Nanobody design against a Bradyrhizobium PqqD family protein

The starting design is a 116-residue nanobody (VHH) that sits across a group of strands, a helix and an adjoining loop of a PqqD family protein from Bradyrhizobium. All structures and binding effects here are inferred by computation, not observed.

Target sequence: MALTTTVPQLISQQFDSEVVLANYQNGVYYNLDGSAAQIWLGLKANRTVEEIARALADTTGDDPASIAQAVQAFTDSMLAEGLIAEGTADARLETWAPVLSGAFVTPEFQRFDNLRELLLMDPVHDAGEEGWPLREPHDG

Starting nanobody: EVKLVESGGGLVQPGGSLRLSCAASGSDVILLLMGWYRQTPGKQRDLVADILYDGSTRYGDSVKGRFTISRDNTKNTVYLQMNSLKPEDTAVYYCYGSDLIRQHYWGQGTQVTVSS

A model of the two together, with the target as the first chain:
Amino acid sequence: MALTTTVPQLISQQFDSEVVLANYQNGVYYNLDGSAAQIWLGLKANRTVEEIARALADTTGDDPASIAQAVQAFTDSMLAEGLIAEGTADARLETWAPVLSGAFVTPEFQRFDNLRELLLMDPVHDAGEEGWPLREPHDG
Amino acid sequence: EVKLVESGGGLVQPGGSLRLSCAASGSDVILLLMGWYRQTPGKQRDLVADILYDGSTRYGDSVKGRFTISRDNTKNTVYLQMNSLKPEDTAVYYCYGSDLIRQHYWGQGTQVTVSS
């Protein structure tokens, strides 16, 4: 089953070790961190579920069978939510490996439905109350 | 890392037109919202127009019907077509954008002057 991270109306952005996905049609966004972010990035790099699970087991040293089951279950949940789809695979990246520290943690995504409200806030009037003047030192 | 570069400002007579452009570069960051603010001396920046990645737009009351905002997502560029310009449109126009985690980016500004 070929999976793609290229889904209509869905855009993504990686920030450090996290991935944010946004559906600008229905105003929902998602945060993926840890293993969840790495699974999604592996799919974007055109790795199979099996390749991703193997890489996570190698990286963490945790039980390969447990990791394979968790990766498959998370992939199924992303399919159900519309965060990935069956279709033409993404372009294969020449290199990809998961970036994780510590033990394997069961992957989950957090879902939020207030994207348009947040993006349409006035940045001038909101500057003193919401965090853009408090942006992390990594500008950009 | 994201850099916004405005162009197209200048001096124009009342009733004239200008087209502003703003290109985002320096990163693969997607700017879900892009737009234009303007500022006159001693005042806060005011919304002129903005546009979401899906093409939906919003306009300030004083420019609605005269200005048109558009974007080319493949070039990470936003445009502002300004028609029927009035002296009160004189200001520094700033491009801005917001990414998926609501970080805001501002251009350096470009002067638009409408005078007879």

Numbering runs sequentially along each chain, not by an antibody scheme. The nanobody's CDR1 and CDR3 cover target strand residues I11 and Q13, with CDR3 extending to F15, V20 and A22. All three CDRs meet the target helix spanning L115 to L120, while framework residues Y37 and W106 rest against the target loop at P123 and V124. Mutations are always in the nanobody, and each trial is built on and compared with the current lead.

Trial 1. L32->F + D99->W. In CDR1, L32 touches target I11, L115 and L119; in CDR3, D99 lies against target Q13. Predicted affinity falls sharply, and the starting design remains the lead. The complex cannot be modelled with confidence, so there are no new contacts to read. Either aromatic ring may be too bulky for its site.

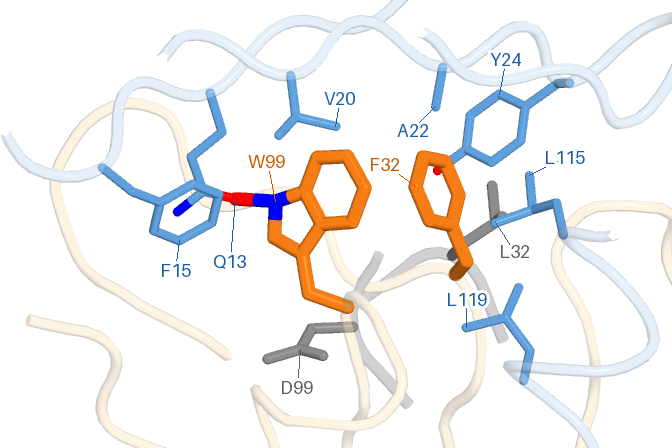
L32->F + D99->W near target Q13, L115 and L119, with old side chains gray, new ones orange and target residues blue. Each close-up shows one of several predicted models, with close polar atoms joined by dashes; the description keeps to bonds found in a majority of the models.

Trial 2. Y53->M + S98->K. Y53 in CDR2 contacts target I11 and Y24, and S98 in CDR3 only grazes target L119. The pair is predicted to strengthen binding greatly and becomes the current lead. K98 lies against L119 and hydrogen-bonds to the backbone of target L118, L119 and M121, while M53 keeps only the Y24 contact. Lysine can reach the free carbonyls at a helix end, which is a likely source of the gain, though neither mutation is tested alone.

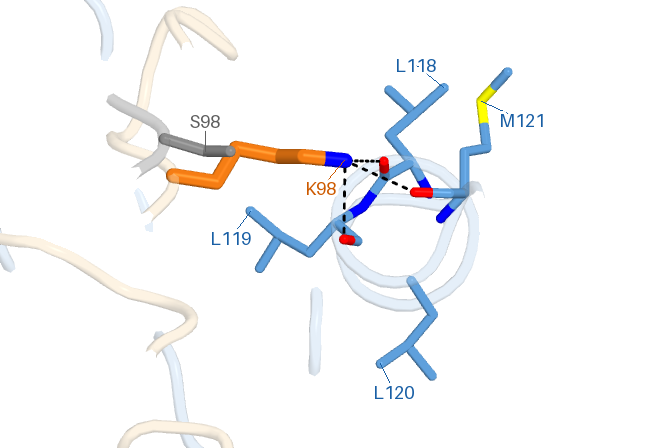
S98->K beside target L118, L119, L120 and M121.

Trial 3. L32->P + S56->E + Q103->V + H104->Q. L32 touches target I11 and L119, and S56 in CDR2 hydrogen-bonds to target R116. In CDR3, Q103 brushes target Q13 and H104 rests on target P123. This design scores above the current lead and replaces it. E56 forms a salt bridge with R116, P32 and Q104 preserve their predecessors' contacts, and V103 just reaches target H138. The new charge pair plausibly helps, and proline may stiffen CDR1, but the four effects cannot be separated.

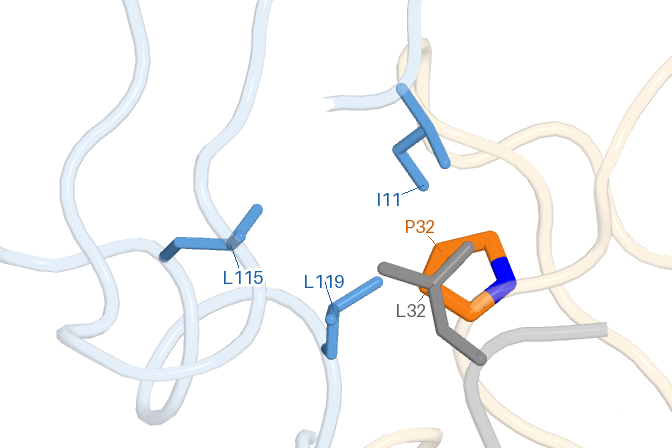
L32->P among target I11, L115 and L119.

Trial 4. E56->D + K98->L + I101->F + R102->W. E56 pairs with target R116, and K98 bonds to the target backbone at L119 and M121. In CDR3, I101 touches target F15 and R102 touches target L118. Predicted affinity falls, and the mutations are dropped. The nanobody shifts, with D56 keeping the salt bridge, F101 spreading over the target strands and W102 over the helix. L98 still touches L119 but cannot make side-chain hydrogen bonds, a loss that the added aromatic contact may fail to repay.

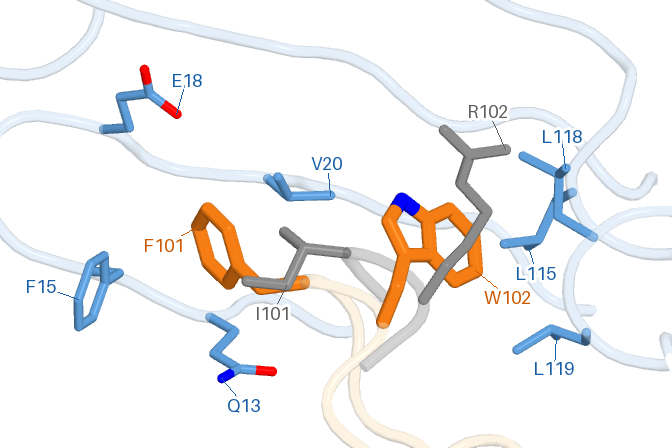
I101->F + R102->W with target Q13, F15, V20, L115, L118 and L119.

Trial 5. D50->I + L100->F. D50 in CDR2 has no consistent target partner. L100 in CDR3 nestles among target I11, S12, Q13, V20 and A22, with a backbone hydrogen bond to Q13. The variant is predicted to bind much worse and is discarded. I50 reaches target L119, but the nanobody moves and F100 contacts only target V20, A22 and Y29. Binder P32 and M53 also lose I11. The ring probably fits the leucine's site poorly, although I50 may share the blame.

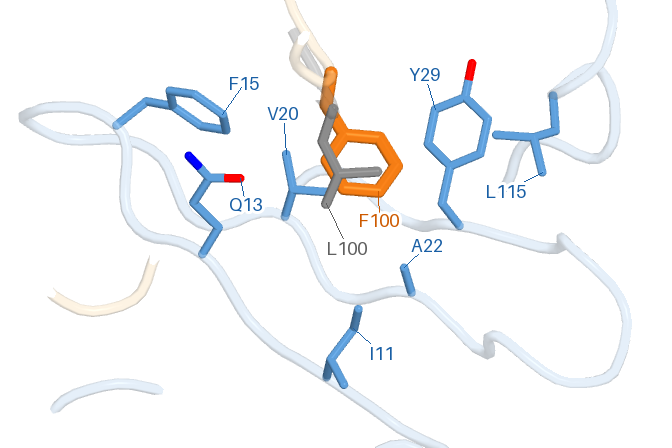
L100->F amid target I11, Q13, V20, A22 and Y29.

Trial 6. M53->L + Q104->A. M53 lies against target I11 and Y24, and Q104 against target P123. The result is inferior by the score, so the lead stands. L53 keeps both partners, A104 scarcely reaches P123, and binder L52 loses target L120 as the pose changes. Thinner coverage of the target loop is one possible cause.

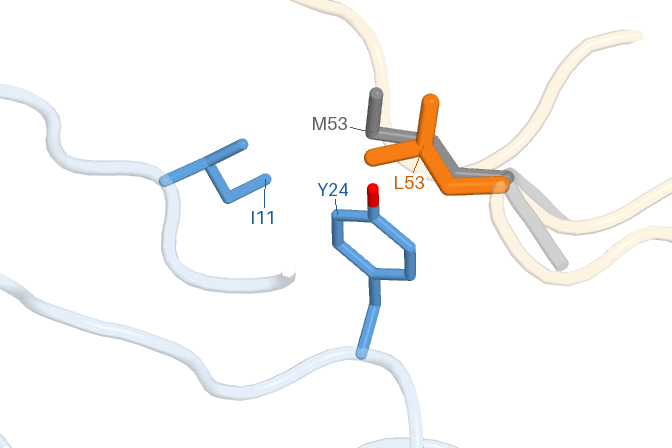
M53->L next to target I11 and Y24.

Trial 7. Y96->N + D99->A. Y96 in CDR3 rests on target P123, and D99 now hydrogen-bonds to target Q13. These mutations are predicted to weaken binding severely and are not kept. N96 has no lasting contact, and A99 only skims target Q13 and L119. The nanobody shifts, and K98 loses its bond to the L119 backbone. Shortening both side chains appears to remove supports on two sides of the interface.

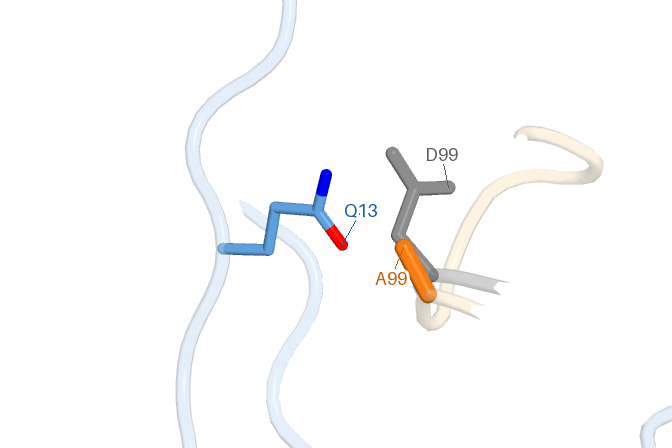
D99->A beside target Q13.

Trial 8. P32->F + D54->L. P32 contacts target I11 and L119, and D54 in CDR2 touches target Q25. The design scores far below the current lead and is set aside. No reliable binding arrangement emerges. As in trial 1, this happens with phenylalanine at 32, which suggests limited room there, although each trial includes a second mutation.

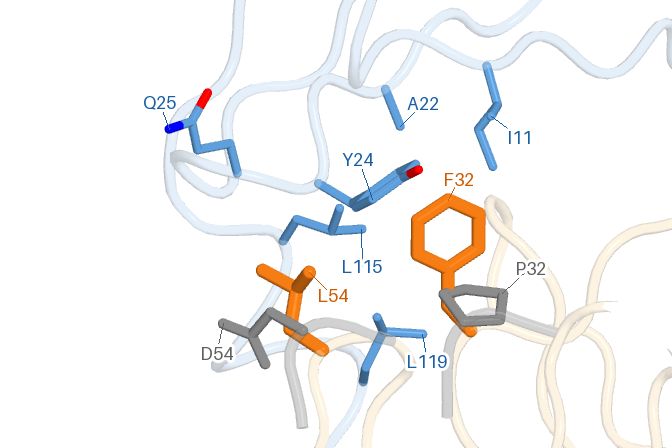
P32->F + D54->L near target I11, Y24, Q25 and L119.

Trial 9. K98->Y + D99->S. K98 bonds to the target backbone at L119 and M121, and D99 to target Q13. Predicted affinity falls steeply, leaving the lead unchanged. The modelled complex is too uncertain for contacts to be assigned. Tyrosine and serine are polar, but presumably lack the geometry or charge to reproduce those bonds.

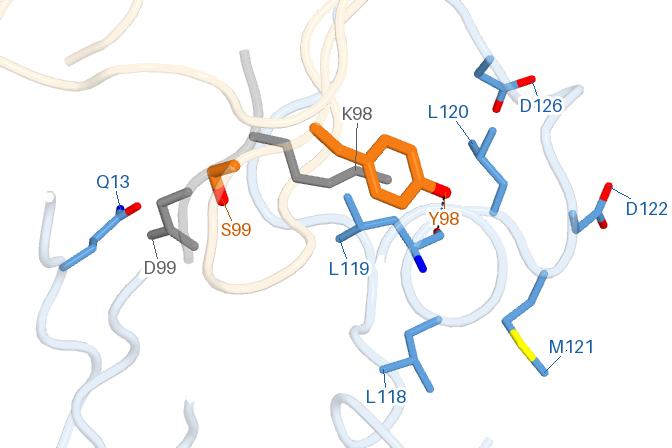
K98->Y + D99->S with target Q13, L118, L119 and M121.

Trial 10. L33->I + R102->K. L33 in CDR1 lightly touches target L119 and L120, and R102 lies against target L118. Predicted affinity is essentially unchanged, and the current lead is retained. I33 meets both leucines more fully, while K102 has no stable contact. A small gain and loss may cancel, or neither may matter much.

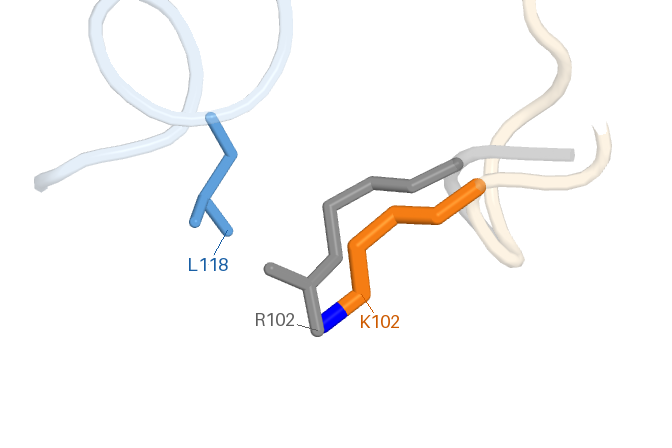
R102->K near target L118.

Trial 11. I30->H + P32->D + D99->T + Y105->D. In CDR1, I30 touches target I11, and P32 touches I11 and L119. D99 bonds to target Q13, while Y105 in CDR3 has no regular partner. By the score, the variant is far inferior, and it is dropped. In a shifted pose, H30 meets Q13, D32 hydrogen-bonds to target Y24, T99 loses the Q13 bond and D105 stays unengaged. Binder positions 30, 32 and 100 all leave I11, so the polar replacements probably disrupt a hydrophobic cluster.

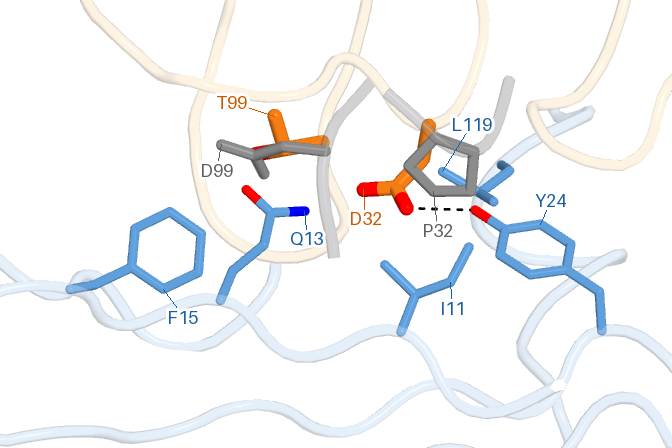
P32->D + D99->T with target I11, Q13, Y24 and L119.

Trial 12. D50->W + R58->L + D99->H + V103->Y. D50 has no consistent partner, and R58 in CDR2 hydrogen-bonds to the backbone of target L120. D99 bonds to target Q13, and V103 grazes target H138. The set is predicted to weaken binding greatly and is not carried forward. No dependable pose is found. Added bulk and the removal of two hydrogen-bonding side chains are both possible causes.

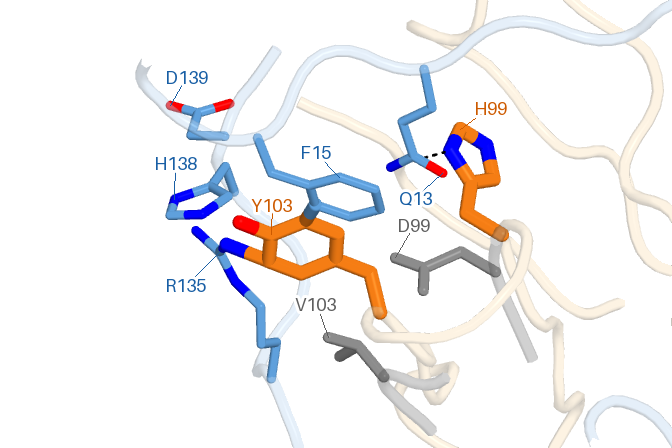
D99->H + V103->Y near target Q13, F15 and H138.

Trial 13. E56->Q + K98->I. E56 makes the salt bridge to target R116, and K98 bonds to the target backbone at L119 and M121. This variant is predicted to bind far worse, so the lead holds. Q56 and I98 make only glancing contact with R116 and L119, respectively. With no other contact changes noted, losing one or both charged interactions is the likely explanation.

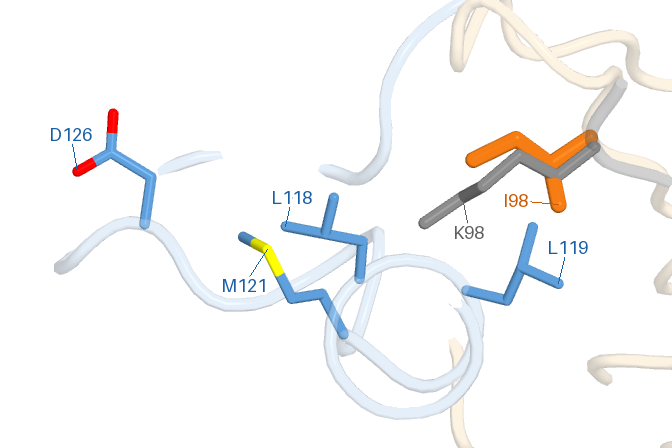
K98->I beside target L118, L119 and M121.

Trial 14. Y96->Q + Y105->E. Y96 lies against target P123, while Y105 makes no sustained contact. The pair scores far below the current lead and is discarded. Neither new residue engages the target, the nanobody shifts, and binder Y37 also loses P123. Together with trial 7, this suggests that a ring at 96 helps seat the target's proline.

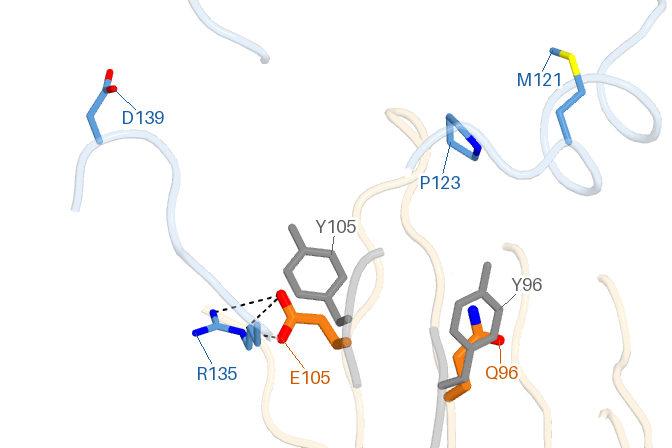
Y96->Q + Y105->E with target M121, P123 and R135.

Trial 15. D54->N + R102->L. D54 touches target Q25, and R102 touches target L118. Predicted affinity rises, and this design becomes the current lead. N54 keeps the Q25 contact, while L102 meets both L118 and L119. A compact hydrophobic side chain likely suits these leucines better than a charged one, although N54 may also contribute.

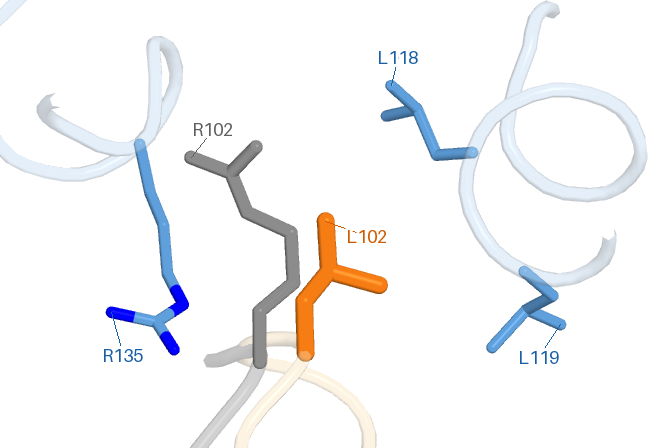
R102->L near target L118, L119 and R135.

The best design overall comes from trial 15 and carries L32->P + Y53->M + D54->N + S56->E + S98->K + R102->L + Q103->V + H104->Q. It is predicted to bind far better than the starting design, with a confidently modelled interface.

Final nanobody: EVKLVESGGGLVQPGGSLRLSCAASGSDVILPLMGWYRQTPGKQRDLVADILMNGETRYGDSVKGRFTISRDNTKNTVYLQMNSLKPEDTAVYYCYGKDLILVQYWGQGTQVTVSS

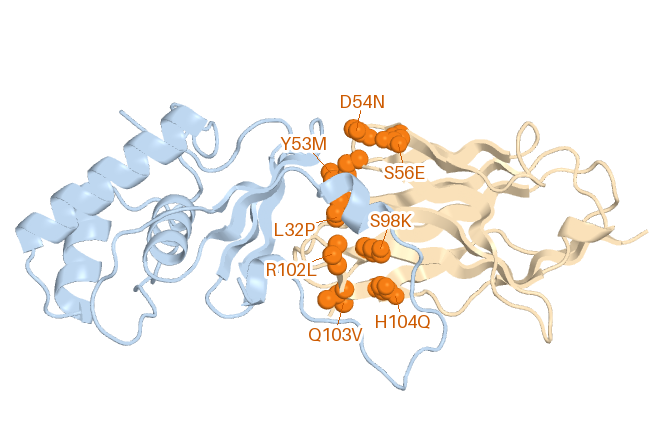
The whole final complex, with the target pale blue, the nanobody pale orange and side chains that differ from the start as orange spheres.

Because every trial combines mutations, the preferences at single positions are inferences. On the target helix, the predictions favor a lysine at binder 98 bonding to the backbone of L118, L119 and M121, an acid at 56 facing R116, and leucine at 102 against L118 and L119. Binder R58 adds a backbone bond to target L120. On the target strands, they favor leucine at binder 100, aspartate at 99 bonding to Q13, and nonpolar residues at 30, 32 and 53 around I11. At the target loop, they favor tyrosine at binder 96, alongside Y37, Q104 and W106, to cover P123.

The predictions argue against phenylalanine at binder 32 or 100, polar replacements around target I11, and swapping Y96 for an amide. Every variant that replaces K98 or D99 is predicted to bind worse, even when it gains contacts elsewhere.